The starting design is a 121-residue nanobody set against the S4 RNA-binding domain of ribosomal small subunit pseudouridine synthase A from Vibrio cholerae serotype O1. All three CDRs and part of the framework meet a surface of helices and loops. Every structure and every effect on binding described here is computed, not measured in a laboratory.

Target: MRLDKFLCDALGTTRKEATQLLKSGEVTVDDVVQKSGAFKLKETSCVEWQGREITLHGPRYIMMHKP

Starting design: DVQLQESGGGSVQAGGSLTLSCTASGLDADRSYNGWYRQAPGKERELIATINSYGDTNYKDSVQGRFIITRDNTGDNTKSTVTLQMNRLKPEDTAVYYCNTFDFSTMSDTWGQGTRVTVSS

The predicted pose of the binder on its target:
């Protein structure tokens, strides 16, 4: 999944807002600042913003992971 | 500049309910990301509930099913009222609660001053 799409889905940003957030240097992937929206996330990638891990949480994501 | 006004705290018996309110003004409310944090004495501040700009909610496991975050945007998109309904309160919920608003249109981050909640056994 592209990093910019991940931010749009998780935070509710527009594509432009995700790009601005990445350019600010406030987003890390595996403790490395990433400024490219095209960066491809792995299933194991840890995305952080504002000092916390960002994940895809929502009714749809929760339903997919229910036993 | 974004302005936040928090209200609704106080003391309640275990099993009771409280509603916290956080009104943000001077923002692009449709482009905001909102959260509630809390900090018990001697502990680190923890994130407990969020609502993203799409209205999707997320909760810390310790409050899931008891707390409900909602948001109502008004003032022609210049105001946002974020509410935390806290039900079936436990003494462990005793803390200072903080609201946070991030406005993606300006990339600005604003914190409330904190609202004390005390739950007696």
């Amino acid at each position: 999944m592209r990093l910019d799409k991940f931010l749009c889905d998780a935070l509710g940003t527009t594509r432009k807002e995700a790009t601005q957030l990445l350019k600010s240097g406030e987003v890390t992937v595996d403790d490395v600042v990433q400024k490219s929206g095209a960066f491809k996330l792995k299933e194991t990638s840890c995305v952080e913003w504002q000092g916390r891990e960002i994940t895809l949480h929502g009714p749809r994501y929760i339903m997919m992971h229910k036993p | 500049d974004v302005q936040l006004q928090e209200s609704g705290g106080g003391s309640v018996q275990a099993g009771g309910s409280l509603t916290l309110s956080c009104t943000a003004s001077g923002l692009d409310a449709d482009r905001s990301y909102n959260g509630w944090y809390r900090q018990a004495p001697g502990k680190e501040r923890e994130l407990i509930a969020t609502i993203n700009s799409y209205g999707d909610t997320n909760y810390k496991d310790s409050v899931q099913g008891r707390f409900i975050i909602t948001r109502d945007n008004t003032g022609d998109n210049t105001k946002s009222t974020v509410t935390l309904q806290m039900n079936r309160l436990k003494p462990e919920d005793t803390a200072v609660y903080y609201c946070n608003t991030f406005d993606f249109s300006t990339m600005s981050d604003t914190w409330g001053q904190g609202t004390r909640v005390t739950v007696s056994s």

Numbering runs sequentially along each chain, without an antibody scheme. The binder's Y33 (CDR1), F102 and F104 (both CDR3) cover a largely hydrophobic patch around target L11, L21 and W49. Binder R31, N52 and S53 hydrogen-bond to the target's backbone, while framework Y37 and L47 meet target R52. Each variant is built on, and compared with, the best design so far, called the reference.

The first variant, R31→L, replaces a CDR1 arginine that forms a salt bridge with target E17 and a hydrogen bond to the backbone of target G12. In the prediction, it appears to compromise binding. No reliable pose emerges, probably because leucine can supply neither interaction.

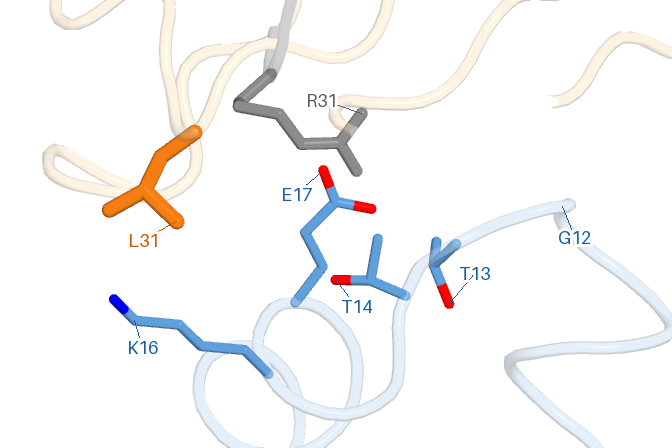
R31→L near target G12 and E17; in close-ups the old side chain is gray, the new one orange and the target's residues blue. Throughout, dashed lines are the polar contacts of just the one model drawn; the description keeps to bonds found in a majority of the models.

Y54→S + N100→S + F104→L changes a CDR2 tyrosine lying on target G12, a CDR3 asparagine grazing target Q50, and the phenylalanine against target L11, T13, E17 and W49. Weaker binding is computed, with no dependable placement. Losing the well-packed phenylalanine ring is a plausible cause, though the three effects cannot be separated.

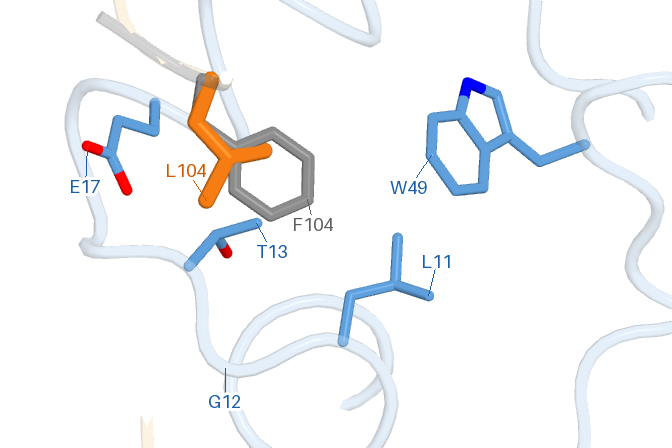
F104→L, overlaid on the reference pose, with target L11, T13, E17 and W49.

In Y33→S + N58→Q + F102→V, the original residues touch target L11, W49 and R52 (Y33), target H57 (N58, in CDR2), and target L21 and W49 (F102). The combination weakens predicted binding. Its pose is uncertain, perhaps because shrinking two aromatics together leaves target W49 poorly covered.

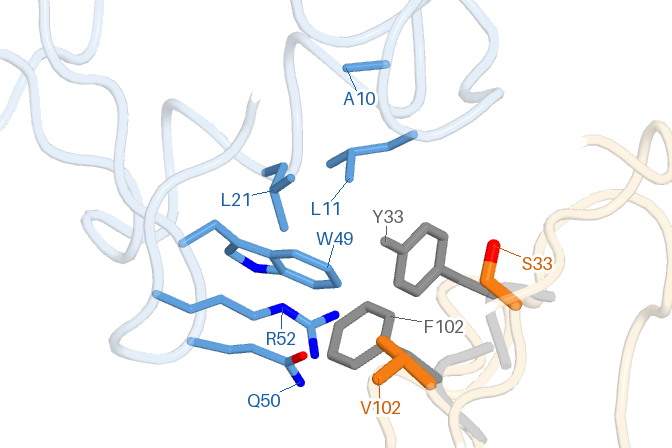
Y33→S and F102→V, overlaid on the reference pose, with target L11, L21, W49 and R52.

S53→G + Y54→R + F102→Y alters two CDR2 residues resting on target G12, the serine also bonding to its backbone, and the ring against target L21 and W49. This binder is expected to stick about as tightly as before. G53 only brushes target L11, R54 hydrogen-bonds to the backbone of target C8 and D9, and Y102 lies against target W49 and Q50. Gains may offset losses, and the reference stays.

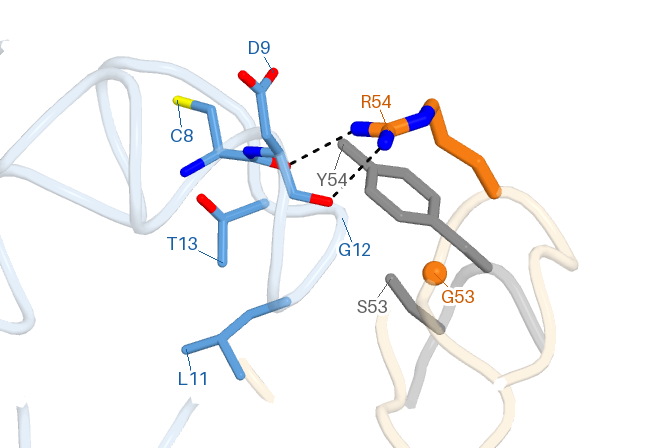
Y54→R and S53→G beside target C8, D9, L11 and G12.

M107→L exchanges a CDR3 methionine that lies along target E17, Q20 and L21. It appears neutral in the model and is not kept. Leucine makes only light contact with target Q20 and L21, but binder F102 gains packing against target Q50, and binder Y37 against target R52, which may compensate.

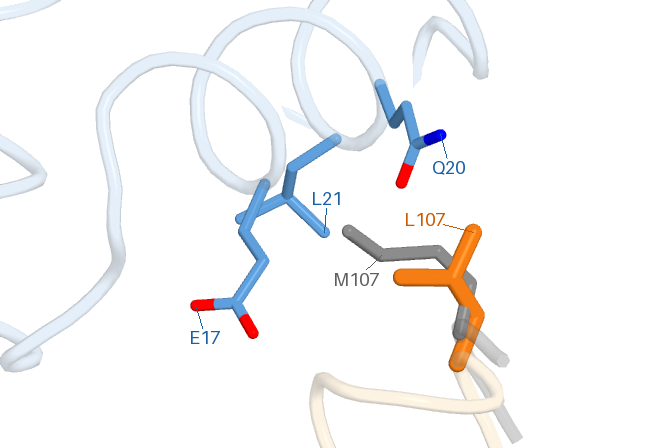
M107→L beside target E17, Q20 and L21.

D109→N removes the charge from a CDR3 residue that hydrogen-bonds to target Q50. Tighter binding is computed, and this becomes the reference. The asparagine hardly reaches target Q50, so the contacts do not explain the gain.

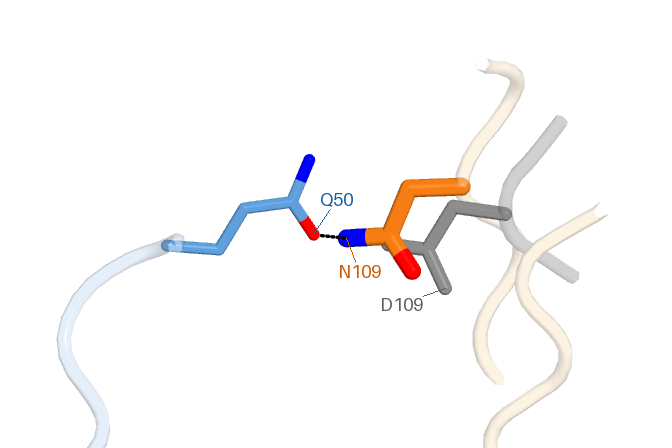
D109→N beside target Q50.

Y33→F + N52→K takes the hydroxyl from the tyrosine against target L11, W49 and R52, and replaces a CDR2 asparagine resting on target L11. The pair greatly weakens predicted binding. No convincing pose remains; a long, charged lysine may fit badly beside the target's leucine, although neither mutation is tested alone.

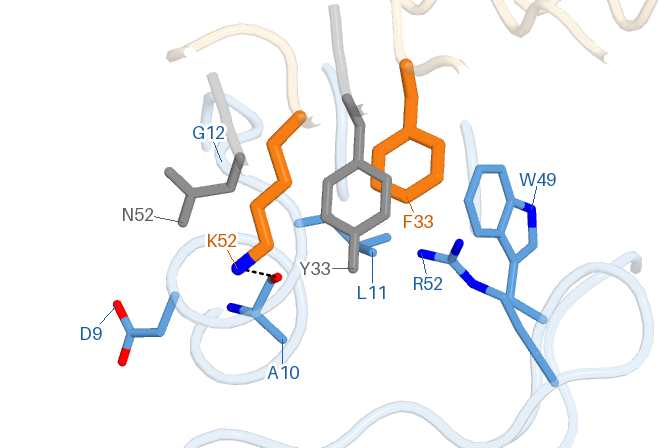
N52→K and Y33→F near target A10, L11, W49 and R52.

S53→P replaces the serine that rests on target G12 and bonds to its backbone. The binder is predicted to stick more tightly, and the proline is carried forward. It keeps the packing without the hydrogen bond. Proline restricts backbone motion, so it may hold CDR2 in a suitable shape.

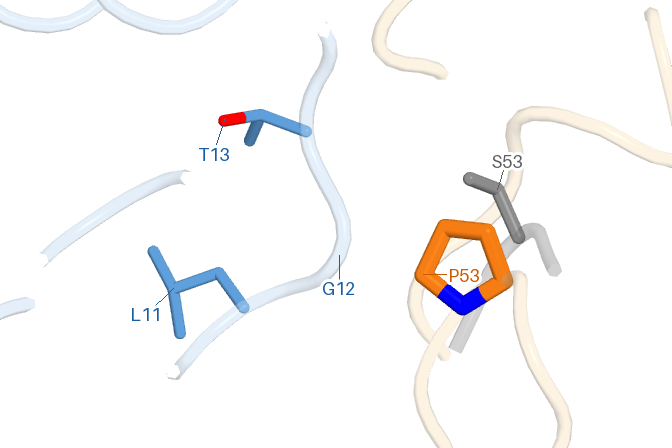
S53→P beside target L11, G12 and T13.

Y54→G strips away the ring lying on target G12. In the prediction it appears neutral, so the reference stands. Glycine makes no consistent contact with the target, suggesting that the ring contributes little.

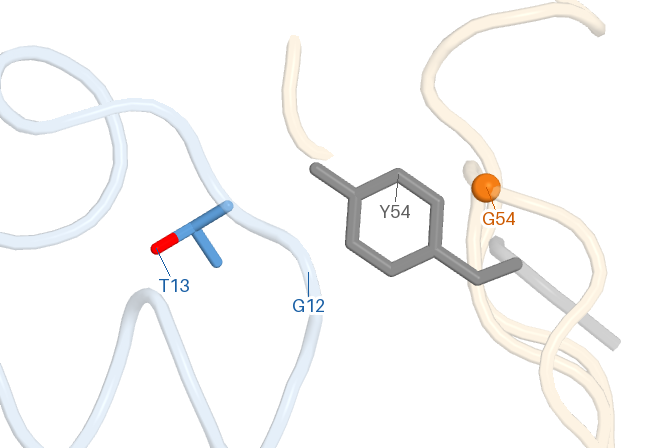
Y54→G beside target G12 and T13.

Y54→G + F102→L + M107→T repeats that mutation and shrinks two CDR3 residues, which between them cover target E17, Q20, L21 and W49. Much weaker binding is computed, and the binder has no reliable position. Since the glycine alone is tolerated, the likely cause is thinner packing around target L21, from either or both CDR3 mutations.

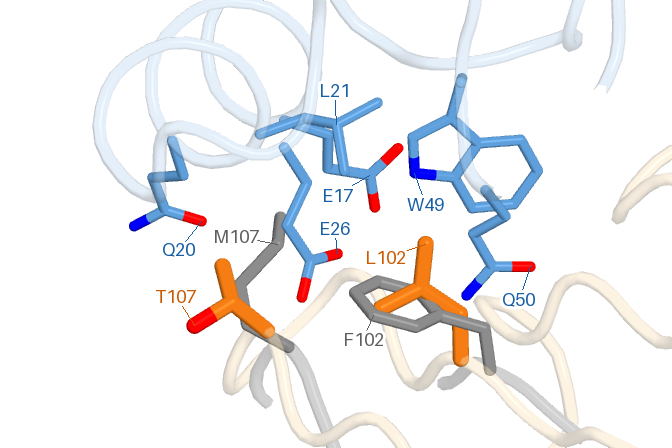
M107→T and F102→L near target E17, Q20, L21 and W49.

R31→D + Y54→R reverses the charge paired with target E17 and again replaces the tyrosine on target G12. This sharply weakens predicted binding. The pose shifts, and D31 sits near the like charge of target E17, while R54 touches target G12 and bonds to the backbone of target C8 and D9. R54 appeared earlier in a neutral variant, so repulsion in place of a salt bridge is the likelier cause.

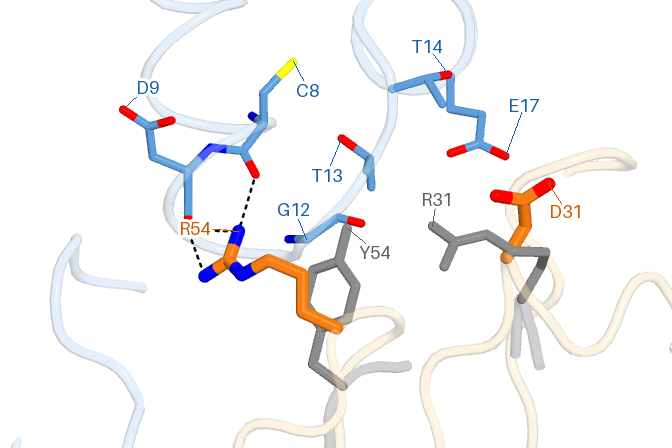
Y54→R and R31→D near target C8, D9, G12 and E17.

Y33→E + Y54→K puts charges in place of two tyrosines, the first now lying against target L11 and W49, the second against target G12. The binder is expected to stick more tightly, and both mutations enter the reference. E33 forms a salt bridge with target R52, and K54 bonds to the backbone of target D9 while still touching G12. Binder N52 also regains a backbone hydrogen bond to target A10. These polar links plausibly outweigh the lost aromatic packing, but neither mutation can be credited alone.

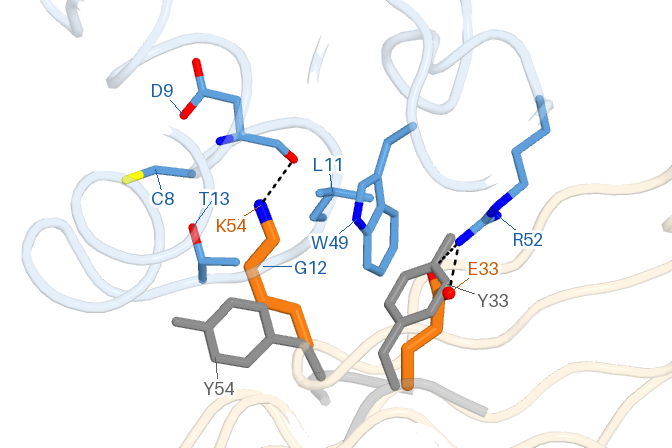
Y33→E and Y54→K near target D9, G12, W49 and R52.

R31→K + N109→D swaps the arginine engaging target G12 and E17 for lysine, and restores aspartate where asparagine grazes target Q50. In the model, the pair appears to compromise binding severely. No trustworthy pose results. Lysine keeps the charge but may be unable to bridge both partners as arginine's broad guanidinium group does; undoing the favorable mutation at 109 may also contribute.

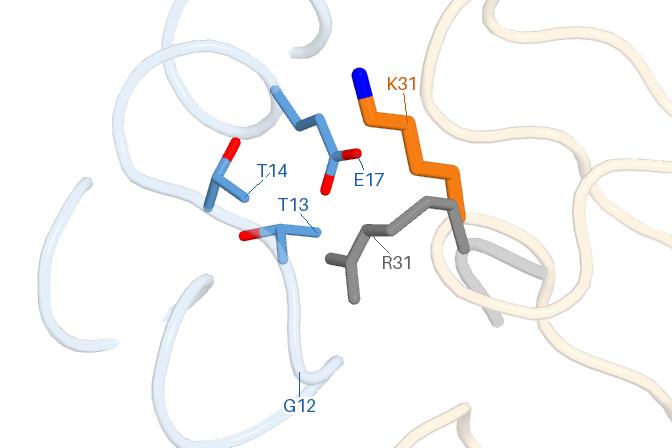
R31→K, overlaid on the reference pose, with target G12 and E17.

N52→Y + T57→P + N109→A replaces an asparagine that touches target L11 and bonds to target H57 and the A10 backbone, plus residues lightly touching target H57 (T57, in CDR2) and Q50 (N109). Far weaker binding is computed, without a settled pose. Tyrosine may be too bulky for the asparagine's site, or a second proline may distort CDR2.

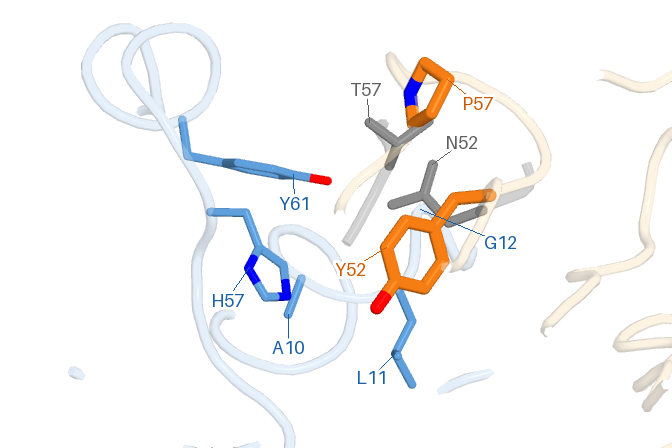
N52→Y and T57→P near target A10, L11 and H57.

E33→D + N100→Y shortens the acid paired with target R52 and enlarges the residue grazing target Q50. This greatly weakens predicted binding. Yet D33 keeps the salt bridge and Y100 adds a hydrogen bond to target R52, so the contacts do not account for the loss.

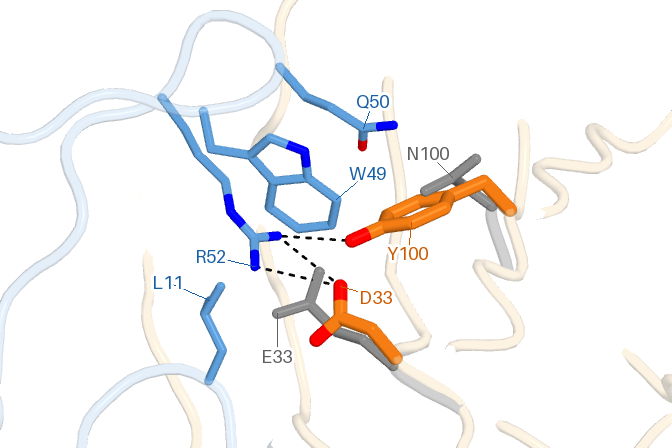
E33→D and N100→Y near target W49, Q50 and R52.

T57→L + N58→D + M107→L changes two CDR2 residues in slight contact with target H57, and the methionine along target E17, Q20 and L21. The binder is predicted to stick more tightly, and all three are kept. L57 still only skims target H57, D58 hydrogen-bonds to it, and L107 rests against target Q20 and L21. M107→L alone was neutral in an earlier background, so the new hydrogen bond is a reasonable, though unproven, explanation.

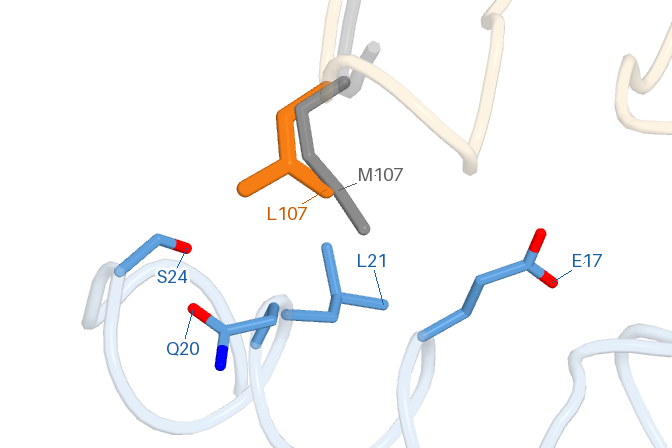
M107→L beside target E17, Q20, L21 and S24.

This variant is the best overall, with a confidently modelled interface and far stronger predicted binding than the start. It carries Y33→E + S53→P + Y54→K + T57→L + N58→D + M107→L + D109→N.

Final design: DVQLQESGGGSVQAGGSLTLSCTASGLDADRSENGWYRQAPGKERELIATINPKGDLDYKDSVQGRFIITRDNTGDNTKSTVTLQMNRLKPEDTAVYYCNTFDFSTLSNTWGQGTRVTVSS

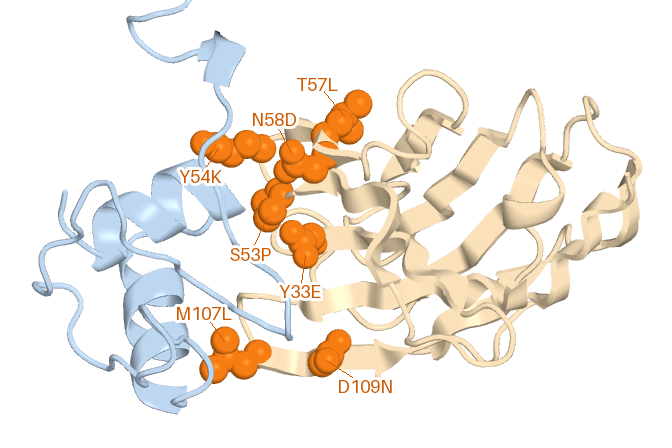
The final complex, with the target pale blue, the binder pale orange and side chains that differ from the start as orange spheres.

For this target, the predictions favor a hydrophobic center ringed by matched polar groups. Aromatic rings at binder 102 and 104, with leucine or methionine at 107, cover target L11, L21 and W49. Arginine at binder 31 meets target E17 and G12, and glutamate at 33 pairs with target R52. In CDR2, the favored set is asparagine at 52 and lysine at 54 for the target's backbone at A10 and D9, proline at 53 against target G12, and aspartate at 58 for target H57. Binder 54 is comparatively forgiving, and 109 does better with asparagine than aspartate. The predictions argue against replacing binder R31, especially with an acid, and, less certainly because these mutations came in groups, against bulky residues at 52 or 100 and smaller ones at 102 or 104.